The target is Veg protein.

Target sequence: MGESRNVLAAIRRDLENYVGKRVRIRANKGRRRIVEREGTLEKTYPNLFVIKLDEEYQNRRLSYTYADLLTAMVEVSVYNGKERKKLNYSASSAS

Starting minibinder: SRAEAARFLEQFRRELGISPVEAARFVRSLFRSVDLYLAMLDSMSEDEQEEIGEAMLEGKLAAQ

Folding the sequences together gives this model.
């Protein structure tokens, strides 16, 4: 159990480097339904991180847990200019 | 502002003697507002927020 907590804390530590960057979120909602949203990585709390959506969504905020990244229920990609890099936090990738 | 809401929620929690986990459950069940939930987290220390995370892992608090 402590090992899972350590992995989640490591994900937060890495994700903190991208606060302020534009990101794309891909969330698996089950039944093969995929939802994608874009916004800015606003803040990393101990248990969750916050995306501020683009103005077309009235600047609403979404939150996800680091466990969502570990299980690949949610994937984050970061924009660097024209390039988009997927951040690999899932258990199959992290191990 | 979110900062002003956070100060109010901190004072409110202290006056009622509500634990971080109890406050998180209350806000999630009544408001379903990401912004209000974040204001509540901003009113807490990181140690208090980690207490909420442990409750989530133990299944005592919904992850969503």
């Amino acid at each position: 159990m402590g090992e899972s907590r350590n992995v989640l804390a490591a994900i937060r530590r890495d994700l903190e480097n991208y606060v302020g960057k534009r990101v794309r979120i891909r969330a698996n909602k089950g039944r093969r339904r995929i939802v994608e949203r874009e916004g800015t990585l606003e803040k990393t709390y101990p248990n969750l991180f916050v995306i501020k959506l683009d103005e077309e969504y009235q600047n609403r905020r979404l939150s996800y847990t680091y466990a969502d990244l570990l299980t690949a229920m949610v994937e984050v990609s970061v924009y660097n200019g024209k390039e988009r890099k997927k951040l690999n936090y899932s258990a199959s990738s992290a191990s | 502002s979110r900062a002003e809401a956070a100060r109010f929620l901190e004072q409110f929690r202290r006056e009622l003697g509500i634990s971080p986990v109890e406050a998180a459950r209350f806000v999630r069940s009544l408001f379903r507002s990401v912004d209000l939930y974040l204001a509540m987290l901003d009113s807490m220390s990181e140690d208090e927020q980690e207490e909420i995370g442990e409750a989530m892992l133990e299944g005592k608090l919904a992850a969503q």

All structures, and whether each change helps or harms binding, are computed predictions that no measurement has confirmed.

Problem: What do p.Leu38Val, p.Gln49Ile and p.Gly53Thr do to the starting binder?

Solution: They are predicted to destabilize the complex. Binder Leu38, in helix 3, originally rests against target Tyr45 and Val50, while in helix 4 Gln49 meets target Pro46 and Gly53 grazes target Asn47. Valine may be too short, but the mutant cannot be placed reliably and the three effects are inseparable.

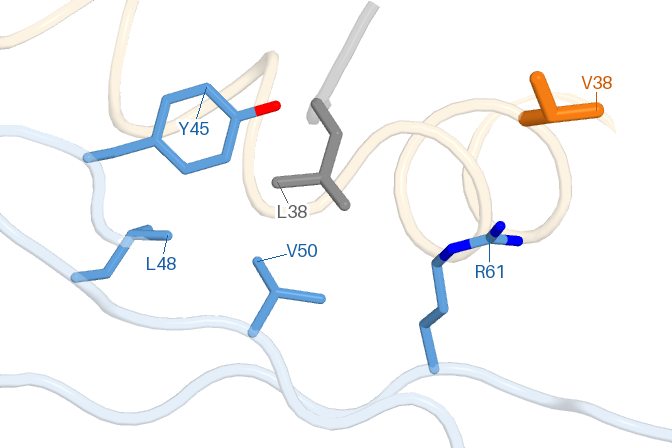
The p.Leu38Val site, old side chain gray and new orange, with target Tyr45, Leu48, Val50 and Arg61 in blue. Each close-up shows one of several predicted models, with close polar atoms joined by dashes; a bond that most other predictions lack is treated as absent in the text.

Problem: How does p.Leu38Trp fare with p.Ile52Ser?

Solution: The pair scores below the starting design, with no dependable binding geometry. Tryptophan may crowd the target's Tyr45 and Val50, while serine removes a hydrophobic side chain that brushed target Asn47.

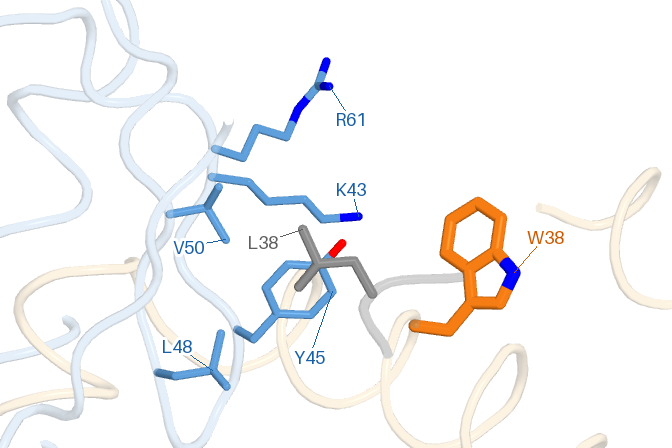
Replacement p.Leu38Trp near target Tyr45, Leu48 and Val50.

Problem: What happens with p.Gln49Leu alone?

Solution: The modelled interaction gets weaker. Binder Gln49 lies against target Pro46 and has a backbone hydrogen bond with target Asn47. A polar amide may suit this loop better than leucine, whose position is uncertain.

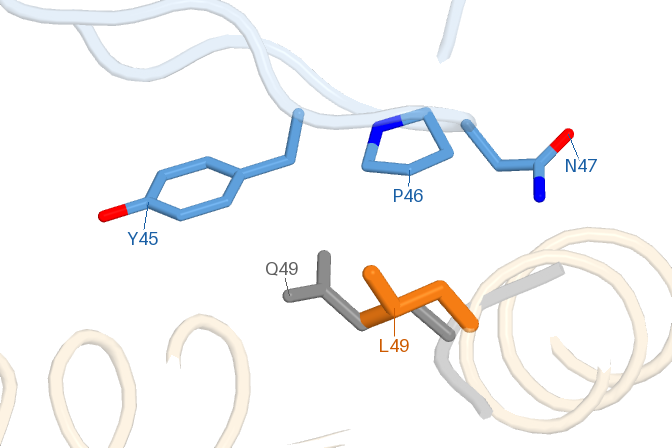
Replacement p.Gln49Leu beside target Tyr45, Pro46 and Asn47.

Problem: What is the effect of p.Leu41Phe in helix 3?

Solution: It is a predicted loss. Binder Leu41 nestles against target Tyr45 and Leu48. The mutant has no trustworthy pose, perhaps because a rigid ring fits this patch poorly.

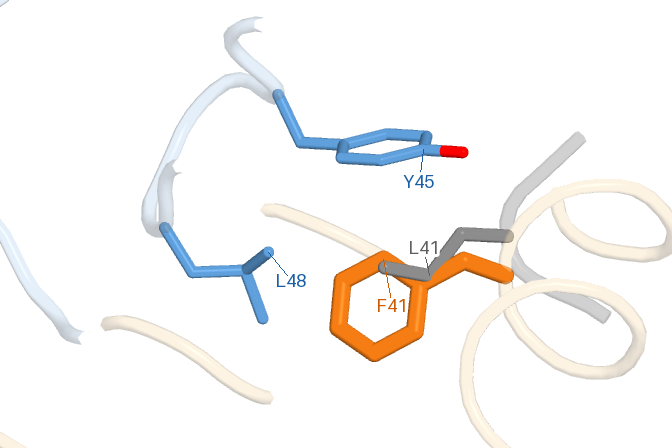
Replacement p.Leu41Phe with target Tyr45 and Leu48.

Problem: How do p.Arg2Tyr and p.Leu38Met compare with the start?

Solution: They score about level with it and are not kept. Flexible methionine preserves the packing against target Tyr45 and Val50. In helix 1, tyrosine gives up arginine's salt bridge to target Glu42 and only skims target Tyr45. Contacts gained and lost elsewhere may cancel.

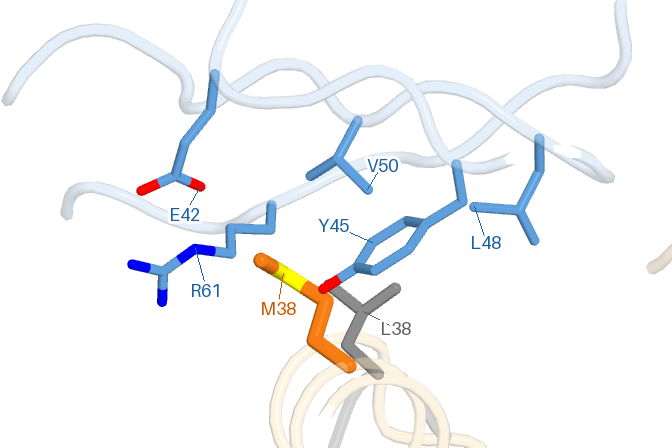
Replacement p.Leu38Met among target Tyr45, Leu48 and Val50.

Problem: What does p.Met56Glu do in helix 4?

Solution: It is predicted to stabilize the complex, and this mutant becomes the running best. Methionine had no steady partner, whereas glutamate lightly touches target Asn47, Thr65 and Ala67, a partly polar surface that may suit it. The backbone hydrogen bond between binder Gln49 and target Asn47 disappears, so it seems dispensable.

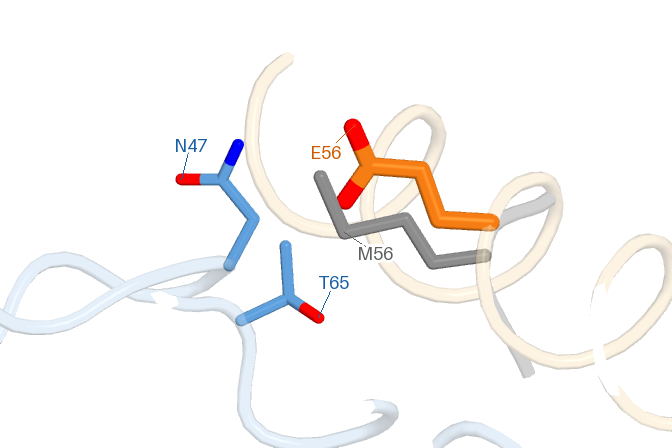
Replacement p.Met56Glu near target Asn47 and Thr65.

Problem: What follows from p.Arg28Tyr in helix 2?

Solution: A large predicted loss follows. Binder Arg28 only grazes target Leu48, and the mutant's placement is unresolved, so the contacts do not explain the size of the drop.

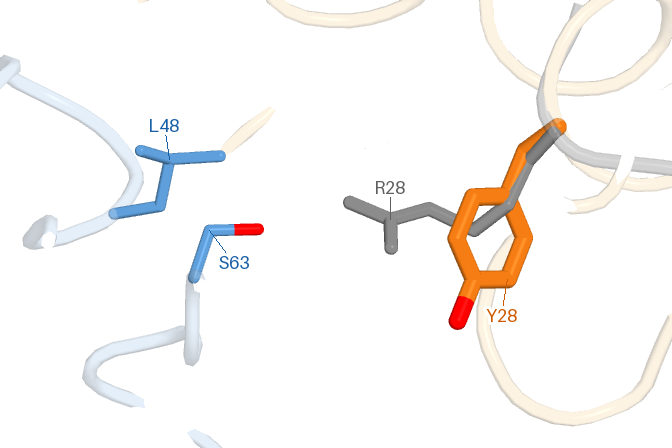
Replacement p.Arg28Tyr with target Leu48 and Ser63.

Problem: How does the binder respond to p.Asp42Phe with p.Glu56Lys?

Solution: It scores far below the running best, without a reliable pose. Phenylalanine cannot reproduce aspartate's hydrogen bond to target Tyr45, and lysine reverses the charge beside target Asn47 and Thr65. Either could be responsible.

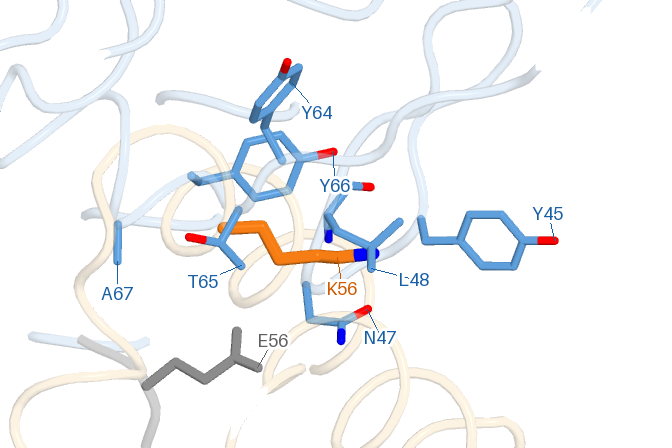
Replacement p.Glu56Lys near target Asn47, Thr65 and Ala67.

Problem: What comes of p.Ser43Leu with p.Glu50Ile?

Solution: The modelled interaction gets much stronger, and both are carried forward. In helix 4, binder position 50 trades a salt bridge with target Arg5 for packing against it, plausibly using arginine's hydrocarbon stem. Binder position 43 has no steady contact before or after, though leucine might steady helix 3. Binder Glu56 now rests on target Thr65, while binder Leu57 leaves target Leu8. Neither replacement can take sole credit.

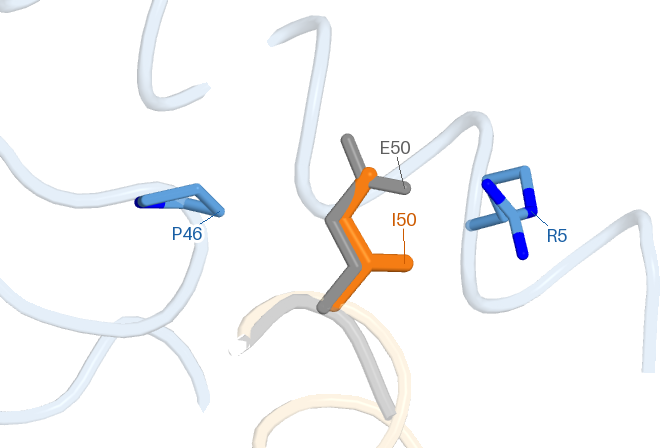
Replacement p.Glu50Ile beside target Arg5 and Pro46.

Problem: What do p.Asp35Glu and p.Asp42Ile do in helix 3?

Solution: They are predicted to destabilize the complex greatly. Binder Asp35 forms a salt bridge with target Arg61, and binder Asp42 pairs with target Lys43 and hydrogen-bonds to target Tyr45. Glutamate keeps the charge but lengthens the reach, and isoleucine can make neither polar contact. How the mutant would sit is unclear.

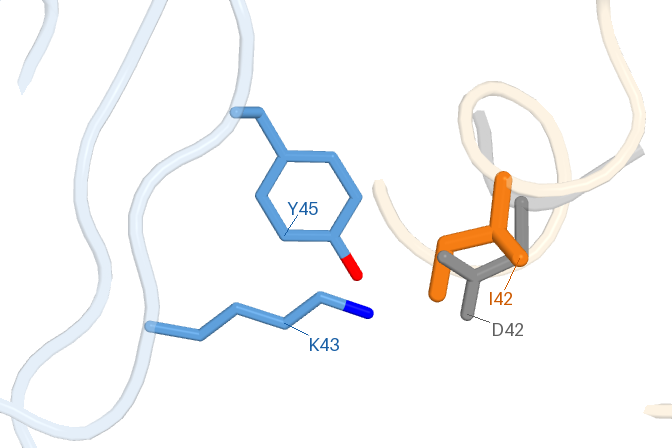
Replacement p.Asp42Ile with target Lys43 and Tyr45.

Problem: How does p.Tyr37Ile fare alone?

Solution: It is far inferior by the score. Binder Tyr37, in helix 3, lies against target Leu48, and no convincing arrangement emerges with isoleucine. The ring's breadth probably matters beyond simple hydrophobicity.

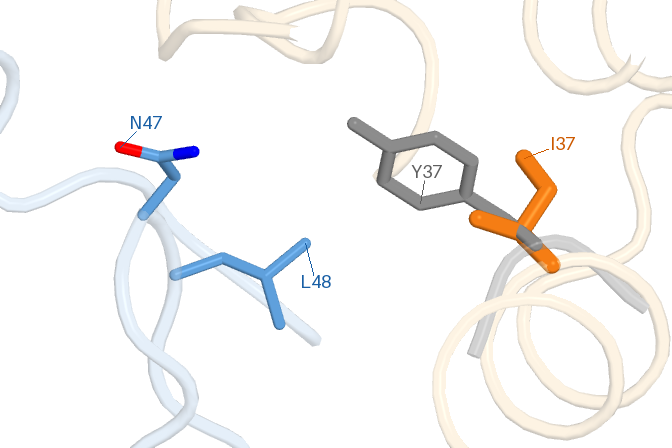
Replacement p.Tyr37Ile beside target Asn47 and Leu48.

Problem: What results from p.Asp35Asn, p.Glu56Arg and p.Lys60Gly?

Solution: The result is a large predicted loss and an uncertain pose. Binder Asp35 and Lys60 supplied the charges for salt bridges to target Arg61 and Asp68, respectively. Both charges go, arginine reverses another beside target Thr65, and glycine may loosen helix 4.

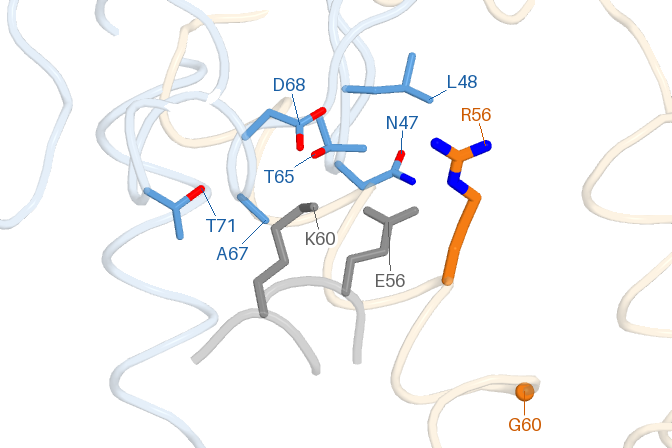
Replacements p.Glu56Arg and p.Lys60Gly near target Asn47, Thr65 and Asp68.

Problem: Where do p.Asp42Leu, p.Gln49Asn and p.Lys60Met leave the design?

Solution: It scores far below the running best. Leucine and methionine cannot maintain the salt bridges to target Lys43 and Asp68, and asparagine shortens the side chain lying on target Pro46. Any of these may contribute, since the new contacts cannot be established.

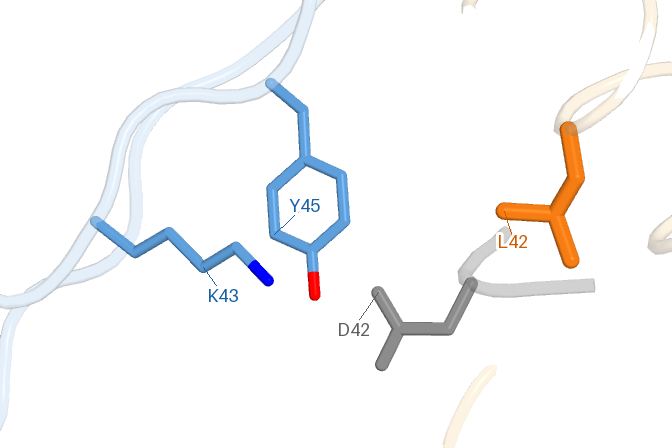
Replacement p.Asp42Leu beside target Lys43 and Tyr45.

Problem: What is the effect of p.Ser33Asp, p.Asp47Glu and p.Ile52Leu?

Solution: They bring a predicted gain, and all join the running best. In helix 4, binder Glu47 retains the salt bridge to target Arg5, and Leu52 settles against target Asn47, which isoleucine only brushed. Binder loop position 33 still has no steady partner. Elsewhere, binder Arg28 gains hydrogen bonds to target Ser63, which may help offset binder Asp42 letting go of target Lys43 and Tyr45.

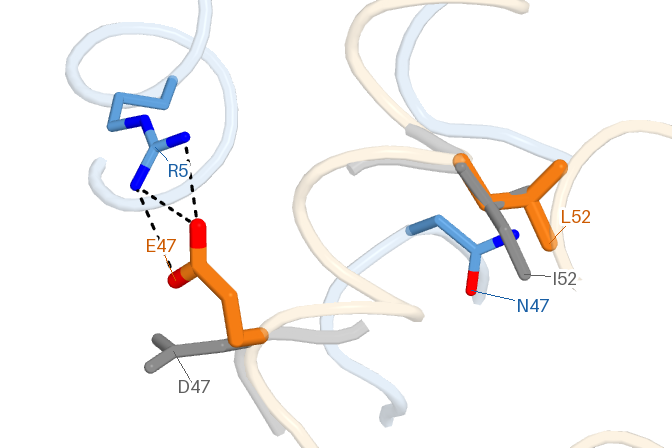
Replacements p.Asp47Glu and p.Ile52Leu with target Arg5 and Asn47.

Problem: What happens with p.Arg28Asn, p.Asp42Tyr and p.Glu56Asn?

Solution: The modelled interaction gets much weaker. Binder Asn28, probably too short, loses the hydrogen bonds to target Ser63. Binder Tyr42 lacks even aspartate's light touch on target Tyr45, and binder Leu41 stops packing there too. Binder Asn56 hydrogen-bonds to target Thr65 instead of Asn47. The separate costs are unknown.

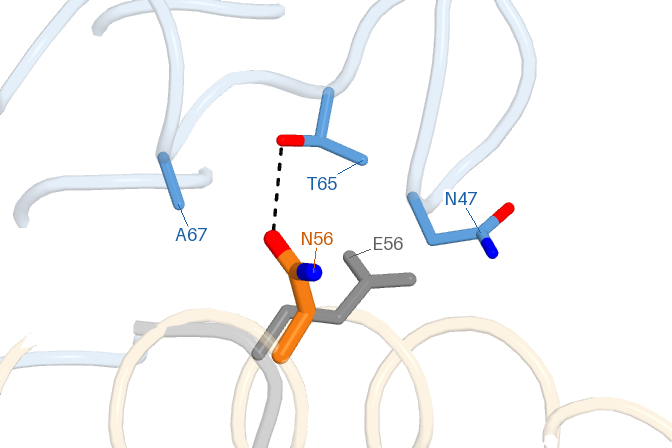
Replacement p.Glu56Asn near target Asn47, Thr65 and Ala67.

Problem: How do p.Ile18Met in a loop and p.Met40Val in helix 3 fare?

Solution: This mutant is superior by the score, and both are kept. Neither position steadily touches the target before or after, so any effect is presumably indirect. Binder Asp42 regains its hydrogen bond to target Tyr45, and binder Ile50 adds packing against target Pro46.

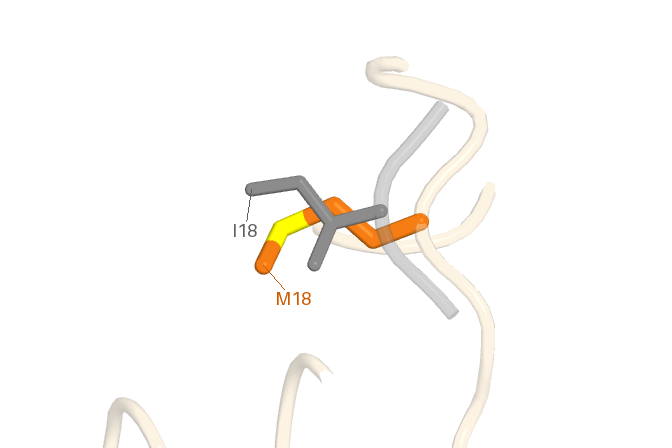
Replacement p.Ile18Met, with no target residue close enough to draw.

The best design overall scores far above the start. It carries p.Ile18Met, p.Ser33Asp, p.Met40Val, p.Ser43Leu, p.Asp47Glu, p.Glu50Ile, p.Ile52Leu and p.Met56Glu.

Final sequence: SRAEAARFLEQFRRELGMSPVEAARFVRSLFRDVDLYLAVLDLMSEEEQIELGEAELEGKLAAQ

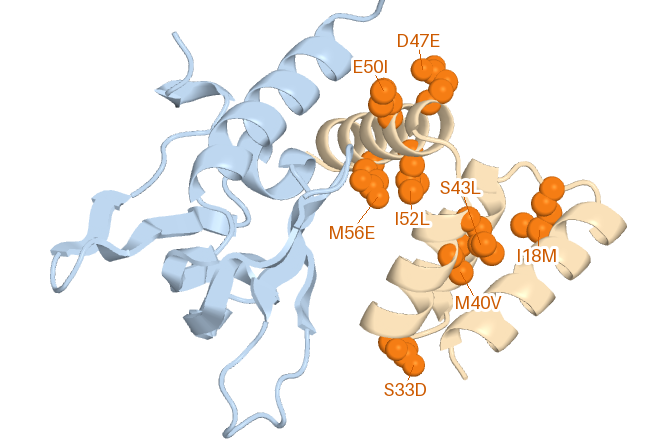
The whole final complex, target pale blue and binder pale orange, with side chains that differ from the start as orange spheres.

The predictions favor an interface carried by binder helices 3 and 4. In helix 3, they favor aromatic Tyr37 and leucines at 38 and 41 against the target's Tyr45, Leu48 and Val50, with methionine apparently tolerated at 38. Binder Val34 and Asp35 meet target Arg61, and Asp42 offers target Tyr45 a hydrogen bond.

In helix 4, they favor Gln49 and hydrophobic Ile50 and Leu52 against target Pro46 and Asn47, and acidic Glu56 beside target Asn47 and Thr65. Binder Glu47 and Glu54 complement target Arg5, and binder Lys60 complements target Asp68. From helix 2, the long Arg28 reaches target Ser63.

Single replacements argue against Tyr28, Ile37, Phe41 and Leu49 in the binder. Less certainly, because these came in combinations, the predictions disfavor valine or tryptophan at 38, hydrophobic or aromatic residues at 42, a positive charge at 56, and replacing Asp35 or Lys60.